# Design review: an antibody Fv against a Streptomyces transposase DDE domain-containing protein

Target, Streptomyces transposase DDE domain-containing protein: MSATTAELNAAATRVYATYMDHLGACTPCQQMDHCPKGTRLRLSWKRAQGAAIRARLNRRGGAPCGT

Starting Fv, numbered sequentially along each chain: VH: EVQLVESGGGLVQPGGSLRLSCAASGFTFSGYFMNWVRQAPGKGLEWVGEIMSKEFSYWTHYAESVKGRFTISRDDSKNSLYLQMNSLKTEDTAVYYCAREDGIKSPSGFFIFGLDPWGQGTTVTVSS VL: DIVMTQTPLSLSVTPGQPASISCKSSQSFVRLNRRSNFNWVLQKPGQSPQRLIYEVSNRASGVPDRFSGSGSGTDFTLKISRVEAEDVGVYYCMQDMDDATFGQGTKLEIK

Modelled complex:
Amino acid sequence: MSATTAELNAAATRVYATYMDHLGACTPCQQMDHCPKGTRLRLSWKRAQGAAIRARLNRRGGAPCGT
Amino acid sequence: EVQLVESGGGLVQPGGSLRLSCAASGFTFSGYFMNWVRQAPGKGLEWVGEIMSKEFSYWTHYAESVKGRFTISRDDSKNSLYLQMNSLKTEDTAVYYCAREDGIKSPSGFFIFGLDPWGQGTTVTVSS
Amino acid sequence: DIVMTQTPLSLSVTPGQPASISCKSSQSFVRLNRRSNFNWVLQKPGQSPQRLIYEVSNRASGVPDRFSGSGSGTDFTLKISRVEAEDVGVYYCMQDMDDATFGQGTKLEIK
Repeated sequence: MSATTAELNAAATRVYATYMDHLGACTPCQQMDHCPKGTRLRLSWKRAQGAAIRARLNRRGGAPCGT
Repeated sequence: EVQLVESGGGLVQPGGSLRLSCAASGFTFSGYFMNWVRQAPGKGLEWVGEIMSKEFSYWTHYAESVKGRFTISRDDSKNSLYLQMNSLKTEDTAVYYCAREDGIKSPSGFFIFGLDPWGQGTTVTVSS
Repeated sequence: DIVMTQTPLSLSVTPGQPASISCKSSQSFVRLNRRSNFNWVLQKPGQSPQRLIYEVSNRASGVPDRFSGSGSGTDFTLKISRVEAEDVGVYYCMQDMDDATFGQGTKLEIK
């Protein structure tokens, strides 16, 4: 069962906002991304963003039939 | 009511393995990051590791003292958190707590406010 | 790594008197958004840790108003206006901006 495009966009937005909140409190992450938690948050955001982009390019919020 | 209950502790020889469980109830477990924290006898609190939620790709990170030996996993369908401990050393003797990374879910994100709640702990003793 | 240094490590207080515990971090937690993931945790004898104060000064649910937290930057303080017998235990500061780290603990005893 695939998530819809709207659900993927909402998840990416929440992950981005969580990452940005961390940057506001974490000086190393703002400069050199030294903080391990900041690194995980940034990678999570890129993965969520990629998923949302791929869903939009497929015209629907889920995989085409049978894929 | 939000609750965390650890289990699986026991006596094990150096080099052995043990798997701890943490059962969660009273909240939407799948939406939260989860942590393991331990306390050696007569000592302070030491963070062991964290696992993020599904939206955050289940990323894990570990304290240097346990990296490569311990693995954190979760099963959101069972509201359960796990700690697989391999190649155990006497230094791993401790009470192990699971703790939820508390936060406020808002329309624009999930904002983290420290560890709450904590479980009651389960004791691991690594001894010859 | 962020290092959290508590003073004092042990404190003996007459009931009804105030107590103060300091925590100093090796890095500042507050920059642009004024948030600070700084916390106080209490472990009473024979119990698991419990959250006492979060975001520097917010009392967790059920925590009496005689507990107060303050501070900014690298310097933080927990105060108990009037110590009671039930307040005995070990107090830890912790940061949770990055992977959690804890101070060494301050053992509070009744004199």

Every binding verdict came from a predicted interface score, and the structures too were computed rather than measured.

## The heavy-chain loops

The first candidate combined heavy E55A and W59T in CDR-H2, and the predicted effect was negative. Heavy E55 had formed a salt bridge with target R14 and rested against A11, while heavy W59 had covered target R40, L43 and S44. The variant could not be placed reliably. Losing either the charge or the broad ring could have been responsible.

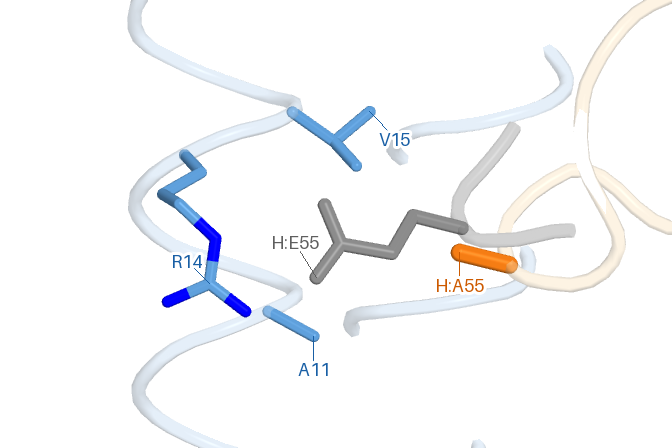
Heavy E55A overlaid on the baseline pose, with the old side chain gray, the new one orange, and target A11, R14 and V15 blue. Throughout, dashed lines are the polar contacts of just the one model drawn; the discussion ignores those that don't recur across predictions.

Heavy G109V, in CDR-H3, was inferior by the score to the starting design, which remained the baseline. The glycine had only grazed target R14, A17 and T18. A branched valine may have crowded that space or strained the loop, though no dependable pose showed either.

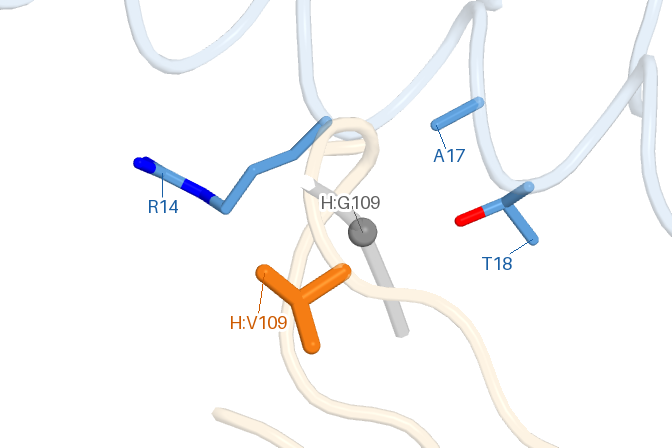
Heavy G109V overlaid on the baseline pose beside target R14, A17 and T18.

Predicted affinity fell with heavy F56P in CDR-H2. The phenylalanine had nestled among target V15, T18, L41 and S44, and its backbone had hydrogen-bonded to S44. The new pose was uncertain, but proline lacks both an aromatic ring and a backbone NH, so it probably suited this largely nonpolar patch poorly.

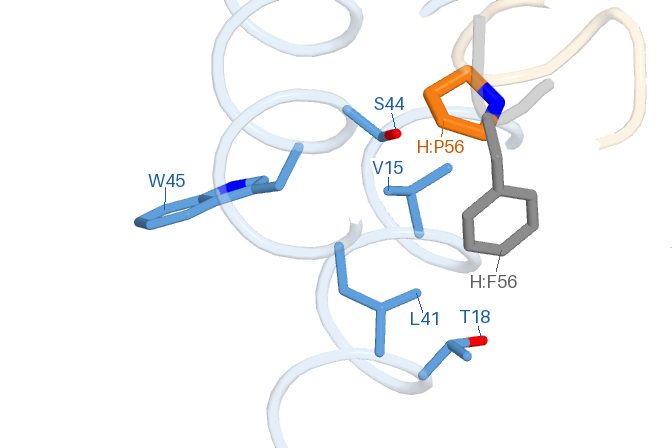
Heavy F56P overlaid on the baseline pose among target V15, T18, L41, S44 and W45.

Pairing heavy F56P with light D99N in CDR-L3 was computed to be unfavorable. Besides losing the ring, this candidate neutralized an aspartate that had formed a salt bridge with target R40. No clear binding arrangement emerged, and the light swap's own effect could not be separated from the proline's.

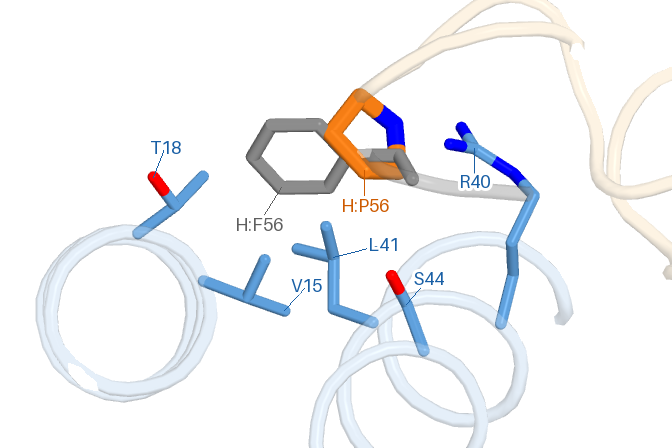
Heavy F56P with target V15, T18, R40, L41 and S44.

Heavy F56P together with light R31L in CDR-L1 was also expected to hurt. Light R31 had only brushed target G24, T27 and Q30, and the leucine's contacts were unresolved. The proline alone could have accounted for the decline.

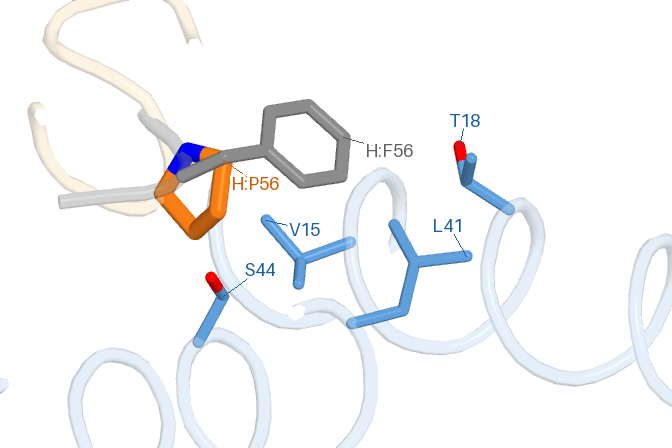
Heavy F56P from this pair, overlaid on the baseline pose near target V15, T18, L41 and S44.

Two CDR-H3 swaps, heavy G109M and F111T, lowered predicted affinity. The first put a long side chain where glycine had skimmed target R14, A17 and T18, and the second removed a ring that had lain against target D21. Without a trustworthy pose, crowding and lost packing were both plausible causes.

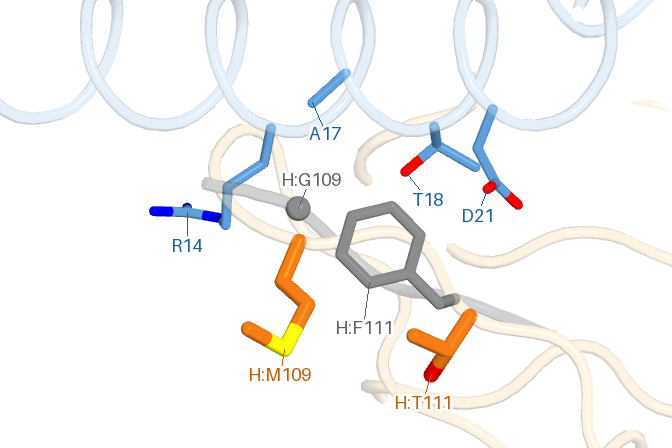
Heavy G109M and F111T overlaid on the baseline pose along target R14, A17, T18 and D21.

## The CDR-L1 edge and CDR-H2

The candidate with heavy S57G and light R31Y scored as inferior to the baseline. Both original residues had made only faint contact, the serine with target S44 and R47 and the arginine with target G24, T27 and Q30. Those contacts did not explain the result, and the variant's placement was uncertain.

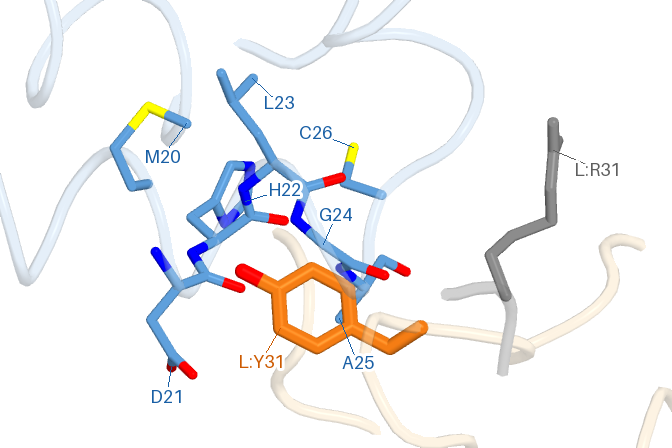
Light R31Y overlaid on the baseline pose beside target M20 through C26.

For light F29I with N33H, both in CDR-L1, the predicted effect was negative. Light F29 had scarcely reached target A25, whereas light N33 had hydrogen-bonded to the backbone of target D21 and sat against G24. A bulkier histidine may have disturbed that bond, but the pose was unreliable and neither swap was tried alone.

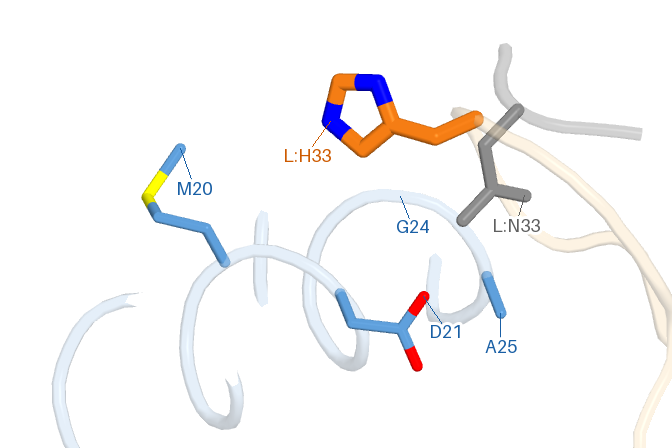
Light N33H overlaid on the baseline pose near target M20, D21, G24 and A25.

Heavy M52G, in CDR-H2, was computed to be unfavorable. The flexible methionine had lain against target K37, R40 and L41, whose side chains all offer nonpolar carbon. Glycine probably left a gap and loosened the loop, although the complex could not be modelled with confidence.

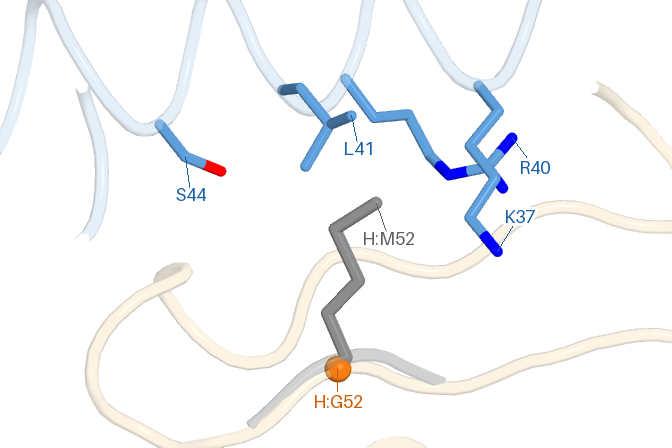
Heavy M52G overlaid on the baseline pose facing target K37, R40, L41 and S44.

With heavy S57F, predicted affinity rose sharply, and this candidate became the baseline. Where serine had hardly reached target S44 and R47, phenylalanine packed against both and extended to A48. Nearby, heavy W59 gained a hydrogen bond to target S44. The ring likely helped by covering helix surface that serine had left open.

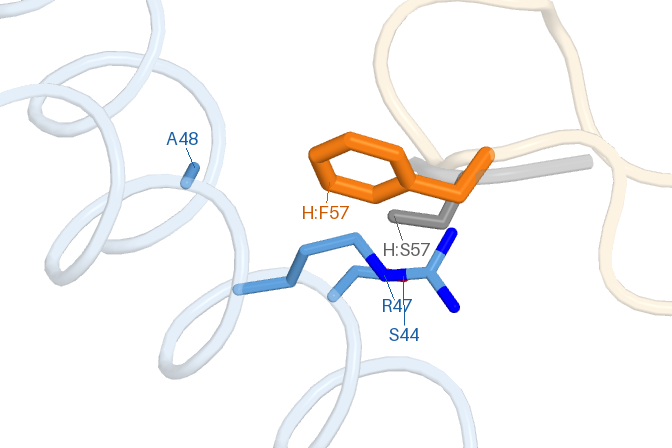
Heavy S57F with target S44, R47 and A48.

Heavy F57I, at the same position, was far inferior by the score, so phenylalanine stayed. The ring's packing on target S44, R47 and A48 gave way to an uncertain pose. Because isoleucine is also hydrophobic, the result suggested that the ring's reach or flat shape mattered more than nonpolar character alone.

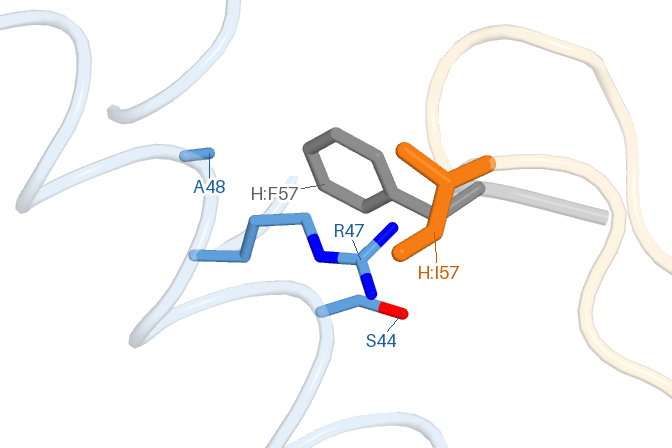
Heavy F57I overlaid on the baseline pose beside target S44, R47 and A48.

## Around target R14, D21 and K37

Heavy K105R in CDR-H3 and light N37Y in CDR-L1 were together expected to help, and both entered the baseline. Light N37 had just grazed target A25. The tyrosine packed against target D21 and A25 and hydrogen-bonded to the D21 side chain and the backbones of D21 and H22. Heavy K105 had held no stable contact in the preceding baseline, and the arginine sat near the like charge of target R14. The contacts pointed toward the tyrosine, but no candidate isolated it.

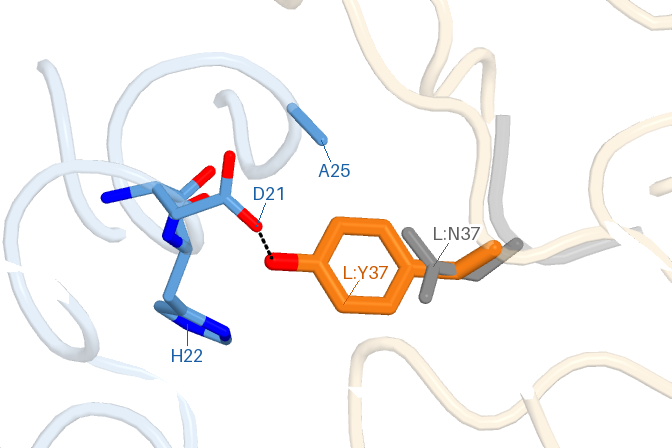
Light N37Y with target D21, H22 and A25.

Predicted affinity fell steeply when heavy W59T was combined with light D98R in CDR-L3, and neither was kept. Threonine still touched target R40 but lost the tryptophan's packing on L43 and hydrogen bond to S44. Light R98 still met target C35 but lost the aspartate's hydrogen bond to the K37 backbone. Heavy F33 also parted from target K37 and L41, and heavy E101 lost its salt bridge to target K37. Both the smaller side chain and a positive charge beside that lysine may have contributed.

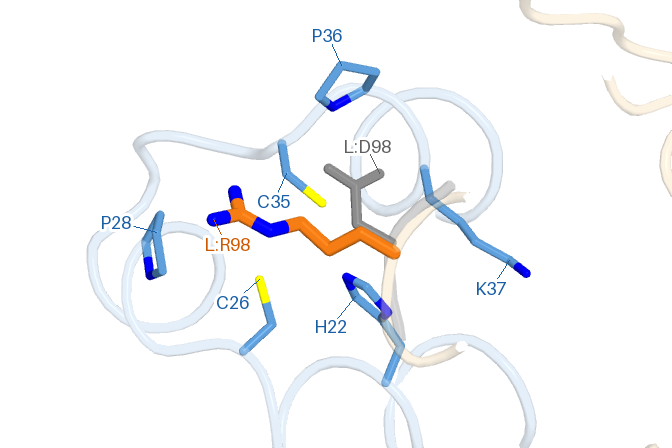
Light D98R with target H22, C26, P28, C35, P36 and K37.

Heavy G109A with light L32S in CDR-L1 had a positive predicted effect, and the pair was carried forward. Alanine, like glycine, only brushed target R14 and A17. Light L32 had shared a backbone-to-backbone hydrogen bond with target G24, while serine made no lasting contact. Elsewhere, heavy R105 gained packing against target R14. A subtle shift in CDR-H3 was possible, but the swapped residues' own contacts did not explain the gain.

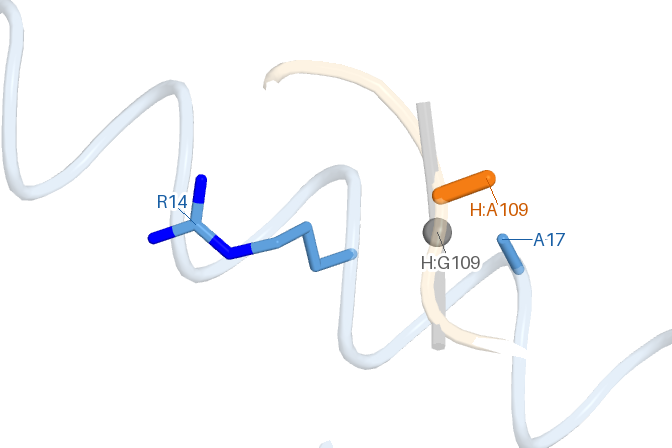
Heavy G109A with target R14 and A17.

Heavy M52Y was computed to be strongly unfavorable and was not retained. Tyrosine packed against and hydrogen-bonded to target R40, but gave up the methionine's contacts with K37 and L41. Target K37 also lost its packing with heavy F33 and its salt bridge with heavy E50, and the heavy F56 backbone no longer bonded to target S44. The rigid ring seemed to fit poorly enough to unsettle its neighbors.

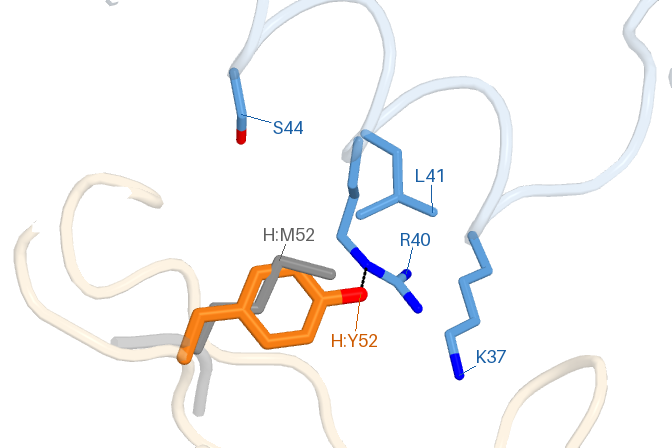
Heavy M52Y with target K37, R40, L41 and S44.

## The whole interface

The best design carried heavy S57F, K105R and G109A with light L32S and N37Y. It was far superior to the start by the score, and its interface was predicted with confidence.

Final Fv: VH: EVQLVESGGGLVQPGGSLRLSCAASGFTFSGYFMNWVRQAPGKGLEWVGEIMSKEFFYWTHYAESVKGRFTISRDDSKNSLYLQMNSLKTEDTAVYYCAREDGIRSPSAFFIFGLDPWGQGTTVTVSS VL: DIVMTQTPLSLSVTPGQPASISCKSSQSFVRSNRRSYFNWVLQKPGQSPQRLIYEVSNRASGVPDRFSGSGSGTDFTLKISRVEAEDVGVYYCMQDMDDATFGQGTKLEIK

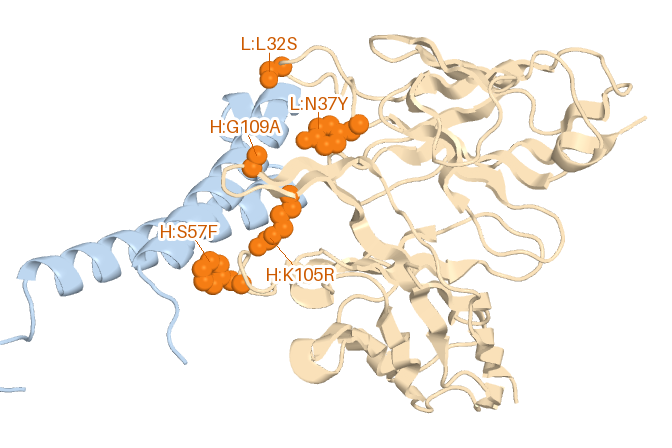
The final complex, with the target pale blue, the Fv pale orange and the side chains that differ from the start as orange spheres.

The predictions favored an aromatic CDR-H2 against the target's helices: heavy F56 at target V15, T18 and L41, heavy F57 at target S44, R47 and A48, and heavy W59 at target R40 and L43. Heavy position 52 did best with a flexible, nonpolar methionine.

The preferred model also met the target's basic residues with acidic ones. Heavy E50 paired with target K37 and R40, heavy E55 with target R14, heavy E101 with target K37, and light D99 with target R40, while light D98 hydrogen-bonded to the target K37 backbone. Light Y37 offered a ring and a hydroxyl to target D21, H22 and A25, and heavy position 109 appeared to need a small side chain.

Single swaps argued against proline at heavy 56, isoleucine at heavy 57, glycine or tyrosine at heavy 52, and valine at heavy 109. With less certainty, since they were changed only in pairs, the predictions also discouraged shrinking heavy W59 or F111, removing the charge of heavy E55, or reversing that of light D98.